# Fitting a minibinder to a minor tail protein

The target is a minor tail protein, or possibly one domain of it: MTDQPELEFPFHMQLTEPDYDSAKALKDALELLRKDGWGRGKFHDESTGKRDSLGALGAPFGTTRPEAVDYLAYAVRMRDGAPPIPASMDPQRVVINWNDGFRRKFSEVESVFKAAIRYAEGKGVSVRPGR

The starting binder is a helical miniprotein of 89 residues: SREELRELRGAFTEEQLRFMLDFLNYMIARKRIYRRRIDEQLRRNRYIEDEEEREARRRALERNKRRIERRLERLERQRREVRELLELA

Predicted structure:
Amino acid sequence: MTDQPELEFPFHMQLTEPDYDSAKALKDALELLRKDGWGRGKFHDESTGKRDSLGALGAPFGTTRPEAVDYLAYAVRMRDGAPPIPASMDPQRVVINWNDGFRRKFSEVESVFKAAIRYAEGKGVSVRPGR
Amino acid sequence: SREELRELRGAFTEEQLRFMLDFLNYMIARKRIYRRRIDEQLRRNRYIEDEEEREARRRALERNKRRIERRLERLERQRREVRELLELA
């Protein structure tokens, strides 16, 4: 039911058991952002209907799985290309800082959500097709 | 066996293995933080006065802890395997 093509991953080298609940939370949030609009600076702007990445996940309201934010924060750090952000750094802060970047575009937000979904489904570790 | 590891090593580039290692390190660290938080909540749970609430919450926390520990065990095993493959390079 995902729009993304499945990436090949050698089954004997699966990194994690799939976390389908977190993957569903991420998919629902991405669809909400596509439907109602993405924004910066506010979790939910009720006047426009727009949400930021965390607001769409429900993280500020305690309704999201914390692991969903972990996958998103990991996808953000991998896209950023900077030295590794410590795992102890609050993943919500990582996501907020990236979401609110001056030049941030929604296409980039979509890209990190798609990557996070693949990580949650245990699929996103192959950089090339297996042999 | 060591021969099986050498065969498996050829299925991945070093870049792929280093990416896998970085992802596993991250997820293991996050799961350890969650386990520590559950342990803290179990300690605080002892002070809940209502016996039914105390016991229900204790059981829920223990279920979550076992789930996290099983995931940690699998992640740590996979990390050891990736490290062994990198050593064959």

The site combines helices and loops. Target Y71, Y74, M78 and Y119 offer a largely hydrophobic surface, bordered by the charged E67, D70 and R77. One target loop runs from M13 to D19, and another carries A87 and S88. The binder lays helix 2 across this surface, while helices 1 and 3 meet the first loop.

All structures and binding effects described here are computed predictions rather than measurements. Every mutation is in the binder, and each variant is compared with the baseline, the best design up to that point.

## Helix 2 and its flanks

What happens when F23Q, M27F and R30A are made together? Binder F23 lies against target L15, T16, Y71, Y74 and Y119, and binder M27 touches target Y71. Binder R30 forms a salt bridge with target D70 and a hydrogen bond to the backbone of A87.

The predicted effect is strongly negative, and the starting design stays. The variant cannot be placed reliably on the target. Losing an aromatic anchor and a salt bridge at once is a plausible cause, but no single mutation can be blamed.

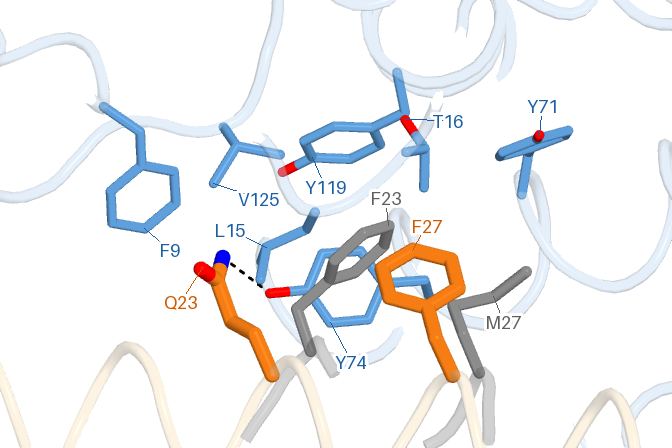
F23Q and M27F near target L15, Y71, Y74 and Y119, with old side chains in gray, new ones in orange and target residues in blue. Throughout, dashed lines are the polar contacts of just the one model drawn; the discussion ignores those that don't recur across predictions.

How about F12I, D22M and Q78S? Binder F12 rests on target P10 and M13, and binder D22 makes polar contacts with target Y74 and R77. Binder Q78 hydrogen-bonds to the target backbone from Q14 to T16.

The predicted effect is neutral, so the baseline stands. I12 keeps target M13, M22 meets target M78 and P84, and S78 bonds to the backbone of target L15. Binder F19 loses target Y74 and Y119. New packing may offset the lost contacts.

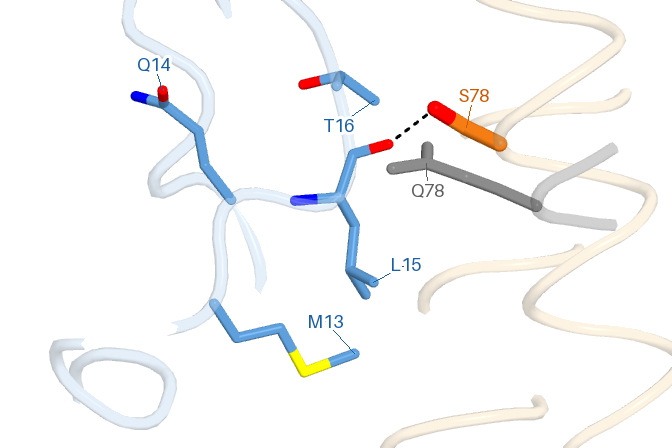
Q78S beside target M13, Q14, L15 and T16.

Does L8I matter, given that this helix 1 leucine leans on target M13?

In silico the variant performs about like the baseline and is not kept. I8 has no lasting contact with the target, which suggests that the leucine's contact contributes little.

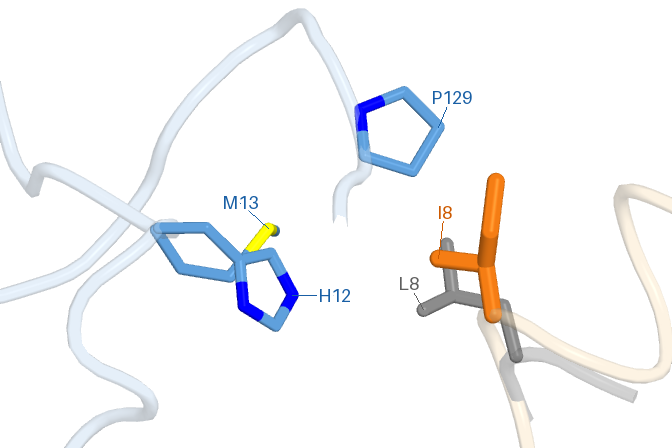
L8I with target H12, M13 and P129.

What does M27F do alone, replacing the helix 2 methionine that touches target Y71?

It is computed to be favorable and enters the baseline. F27 retains target Y71 and also reaches D70 and Y74. A hydrophobic side chain less flexible than methionine probably fits more snugly against this target helix.

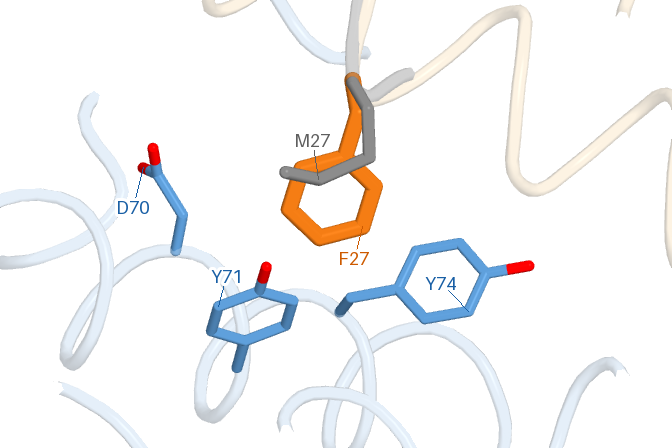
M27F facing target D70, Y71 and Y74.

And I33V, farther along helix 2, where the isoleucine only grazes target A87 and S88?

This variant underperforms in silico and is dropped. V33 makes no steady target contact. Binder F23 loses a backbone hydrogen bond with target Y74, while binder Y26 gains one to the backbone of target D70. The smaller side chain may alter how the helix sits, though so light a contact explains little.

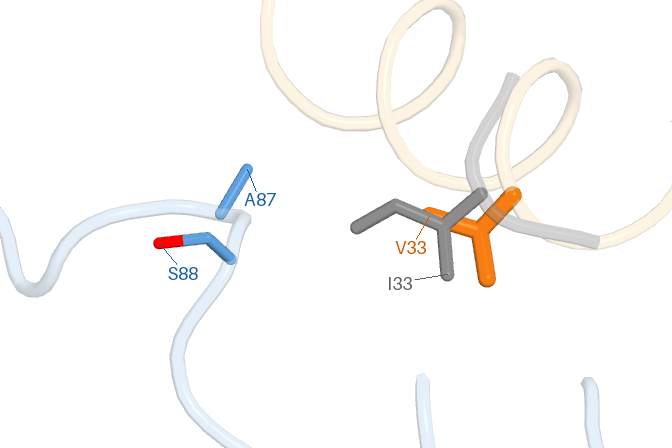
I33V next to target A87 and S88.

What follows from F19M, D22E and A29S? In the baseline, binder F19 nestles against target L7, M78 and Y119. Binder D22 hydrogen-bonds to target Y74 and pairs with R77, and binder A29 brushes target A87.

The predicted effect is negative, and none is carried forward. M19 moves to target V125 and V127, E22 touches target M78 in place of the polar partners, and S29 holds no contact. The binder shifts, and its Y26 and R30 lose target A87. The helix seems to be seated less well, although the mutations' shares cannot be separated.

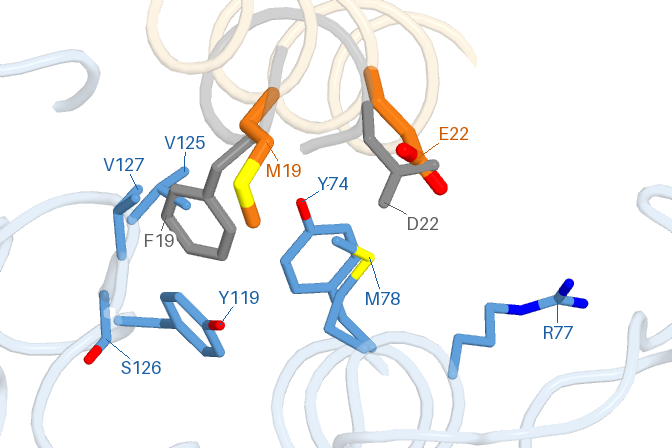
F19M and D22E among target Y74, R77, M78, Y119, V125 and V127.

How does a variant with F19H, F27Y and R67K fare? Binder F19 contacts target L7, M78 and Y119, and binder F27 contacts target D70, Y71 and Y74. On helix 3, R67 pairs with target E67 near the like-charged target R65.

It underperforms by a wide margin in silico and is discarded. H19 touches target M78 and V125, while Y27 touches target T16 and hydrogen-bonds to Y71. K67 loses the salt bridge, which binder K31 takes up. Added polarity at two hydrophobic positions may be the cost, but neither is tested alone.

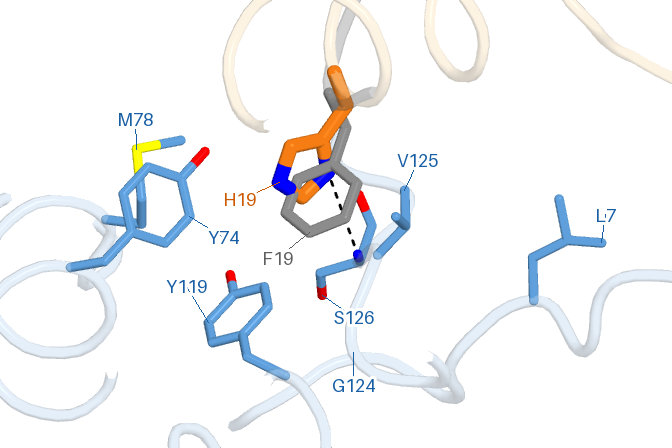
F19H with target L7, M78, Y119 and V125.

Would E81D register, when this helix 3 glutamate has no steady target partner?

It is computed to be neutral and is left behind. D81 has no partner either, as one might expect of a shorter side chain with the same charge. Binder Q16 loses target L7 at no evident cost.

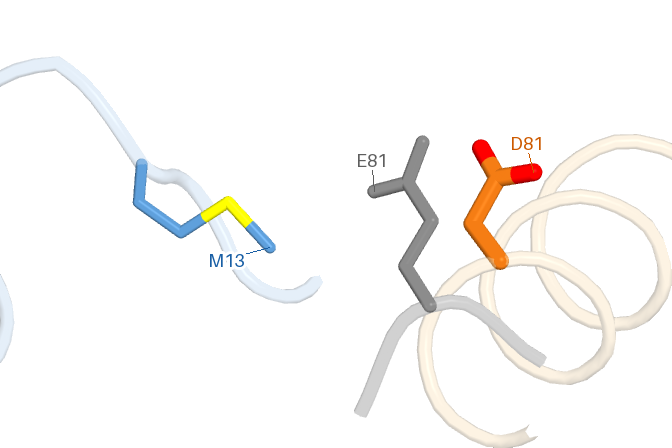
E81D and target M13.

What about F27L, which swaps the ring lying on target D70, Y71 and Y74 for a branched aliphatic group?

The two designs are about level in silico, so F27 stays. L27 touches target T16 and Y71, and binder Y26 trades target R77 for D70. Position 27 apparently needs a well-fitting hydrophobic group more than aromaticity itself.

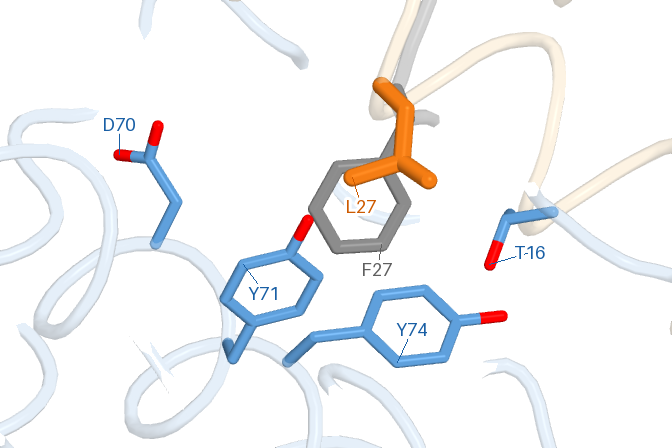
F27L against target T16, D70, Y71 and Y74.

## The target's loops around L15 and A87

What should we expect from M20K, which puts a charge where a helix 2 methionine lies against target F9 and L15?

The predicted effect is positive, and K20 joins the baseline. It still contacts target L15 and adds a hydrogen bond to the backbone of Q14, while binder F19 gains target L15. Lysine probably suits this loop because its carbon chain can pack while its amino group reaches a backbone carbonyl.

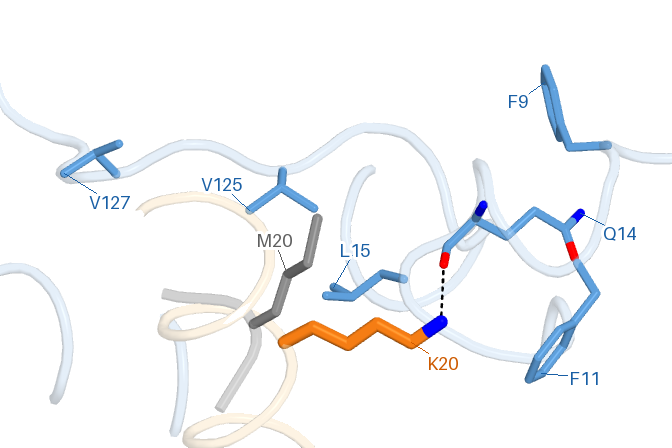
M20K beside target F9, Q14 and L15.

Does removing a charge with E81N change anything, at a position with no regular target contact?

The prediction is essentially unchanged, and the baseline stays. N81 also finds no partner. Together with E81D, this suggests that the position has little role in the interface.

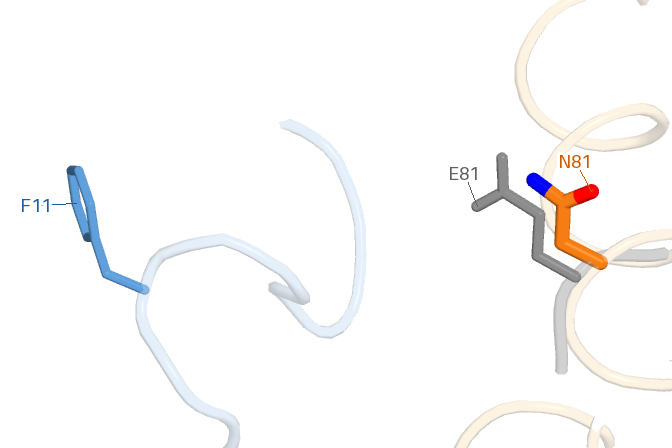
E81N and target F11.

What comes of Q78A, which trims the helix 3 glutamine that now hydrogen-bonds to target T16?

The mutation is computed to be neutral and is not adopted. A78 makes no steady contact. The hydrogen bond may be worth little because water can satisfy the same groups.

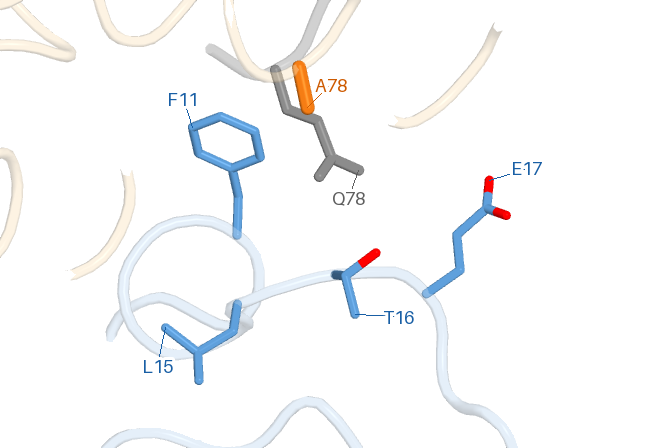
Q78A near target L15, T16 and E17.

How do R30Q, Q78M and E81F work together? Binder R30 spans target D70, A87 and P91, binder Q78 bonds to target T16, and binder E81 has no partner.

The combination is computed to be highly unfavorable and is set aside. Q30 touches only target D70, without a salt bridge. M78 skims the target loop, and F81 reaches target M13. Binder D22 also loses its salt bridge to target R77. Since positions 78 and 81 tolerate other mutations, R30Q is the likeliest cause, though it is not isolated.

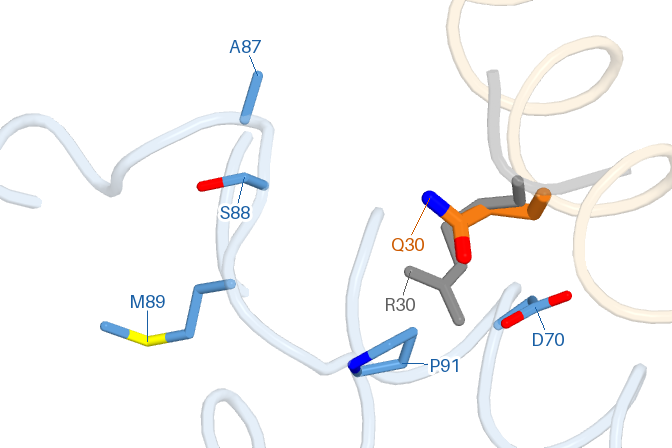
R30Q with target D70, A87 and P91.

And if E7R and Y47D accompany Q78A? Neither E7 in helix 1 nor Y47 in helix 2 steadily touches the target, while Q78 has its bond to target T16.

This variant roughly matches the baseline in silico and does not replace it. None of the new side chains engages the target, although binder F12 regains target P10. The altered charges probably lie too far from the site to matter.

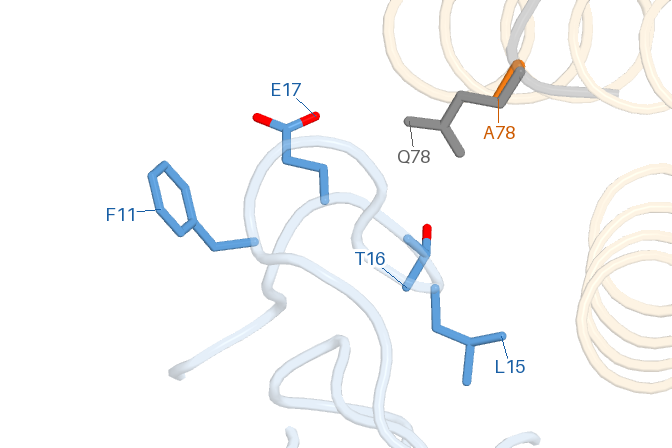
Q78A alongside target F11, L15, T16 and E17.

What if Q78A comes with L24N and R77E instead? Binder L24, in helix 2, and binder R77, in helix 3, have no steady target contact in the baseline, so the only direct link involved is again that to target T16.

The variant outperforms the baseline in silico, and all three mutations are carried forward. None of the new residues holds a target contact. However, binder K20 gains a hydrogen bond to the backbone of target L15, and binder R71 bonds to the backbone of target P18 and rests on D19. The benefit seems indirect, perhaps a closer fit to the loop. Q78A alone is neutral, which points to the other mutations or to the combination.

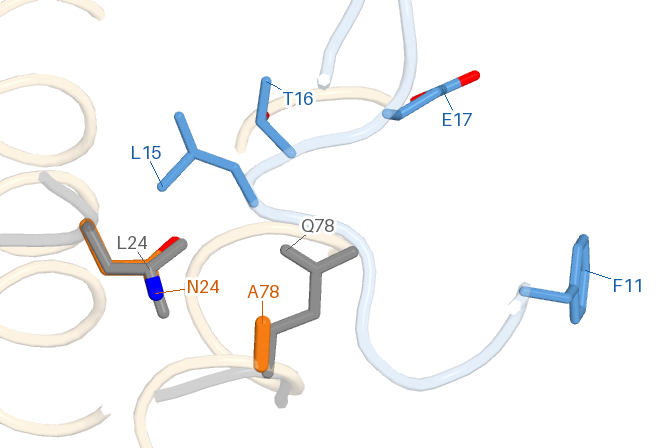
Q78A and L24N near target L15, T16 and E17.

## The surface around target D70 and Y74

What does R30K do? It keeps the positive charge of an arginine that pairs with target D70, lies on A87 and P91, and bonds to the A87 backbone.

It is computed to be unfavorable, so R30 remains. K30 keeps the packing and hydrogen-bonds to the backbones of target A87 and M89, but the salt bridge to D70 is gone. Arginine's broad guanidinium group can probably serve both the acid and the loop, which lysine's single amino group struggles to do.

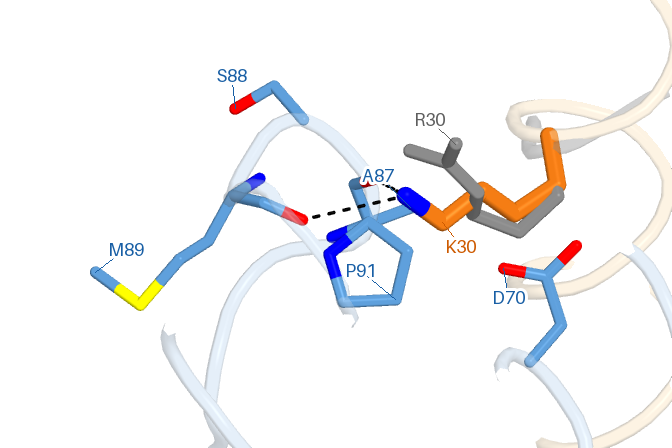
R30K among target D70, A87, M89 and P91.

Where do G10A, A11Y and Y26F lead? In helix 1, G10 has no steady contact and A11 grazes target M13. In helix 2, Y26 lies on target Y74, R77 and A87.

The net predicted effect is neutral, and the baseline holds. A10 and Y11 brush the target's C-terminal tail, and F26 touches target D70, Y74 and R77. The binder shifts, so that its R30 loses target A87 while its Y34 and R67 gain packing on target E67 and R65, respectively. Gains and losses may cancel.

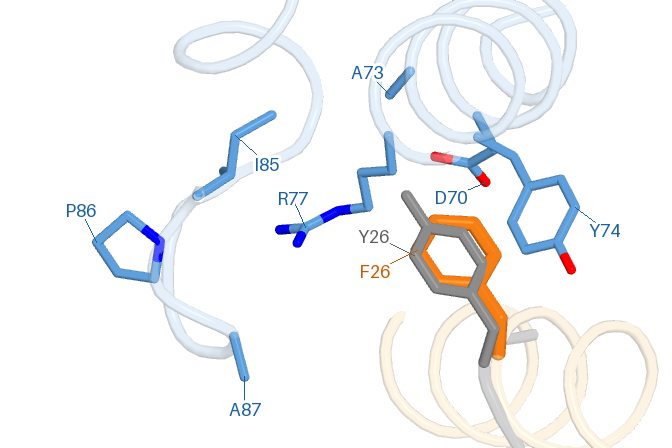
Y26F beside target D70, Y74, R77 and A87.

What is the result of F23Y, R30E and I33V? Binder F23 sits among target L15, T16, Y71, Y74 and Y119. Binder R30 links target D70 to the A87 loop, which binder I33 lightly touches.

The predicted effect is sharply negative, and the variant is rejected. No dependable bound arrangement emerges. E30 would plausibly repel target D70, Y23 would bring a hydroxyl into a tight hydrophobic space, and I33V already underperforms alone, but their shares are unknown.

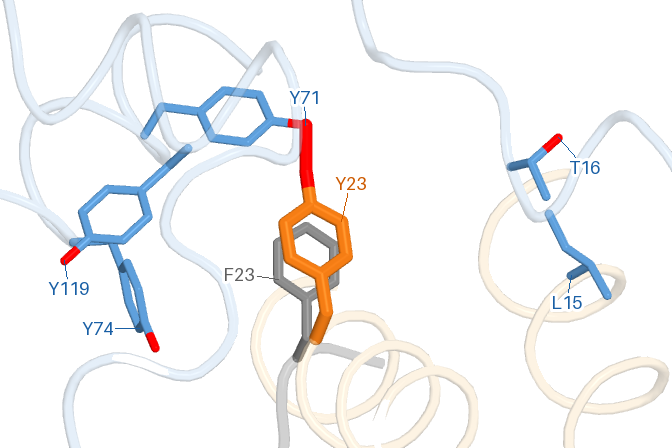
F23Y with target L15, T16, Y71, Y74 and Y119.

## The whole interface

The best design carries M20K, L24N, M27F, R77E and Q78A, and it far outperforms the start in silico, with a confidently predicted interface. Its sequence is: SREELRELRGAFTEEQLRFKLDFNNYFIARKRIYRRRIDEQLRRNRYIEDEEEREARRRALERNKRRIERRLERLEEARREVRELLELA

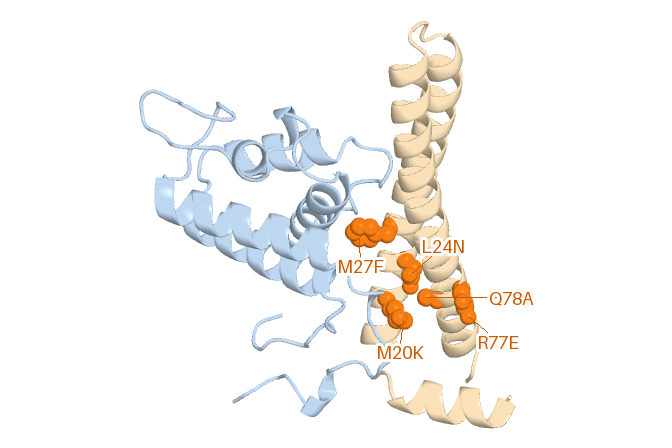
The final complex, with the target in pale blue, the binder in pale orange and the side chains that differ from the start as orange spheres.

So what does this target want from a binder? The predictions favor a hydrophobic face on helix 2, with F19 and F23 against target L15, Y74 and Y119, and phenylalanine or leucine at position 27 against target Y71. Around it they favor side chains that both pack and make polar contacts: lysine at 20 for the target backbone at Q14 and L15, and arginine at 30 for target D70 and A87. Isoleucine is preferred to valine at 33.

Binder D22, Y26 and Y34 and the helix 3 arginines 67, 71 and 74 add further modelled contacts, though none is tested alone. Binder positions 8, 78 and 81 appear tolerant, and N24, E77 and A78 are favored as a set.

The predictions argue against replacing binder R30, even with lysine, and against shortening I33. They also discourage more polar side chains at binder positions 19, 23 and 27, although that evidence comes only from combined mutations.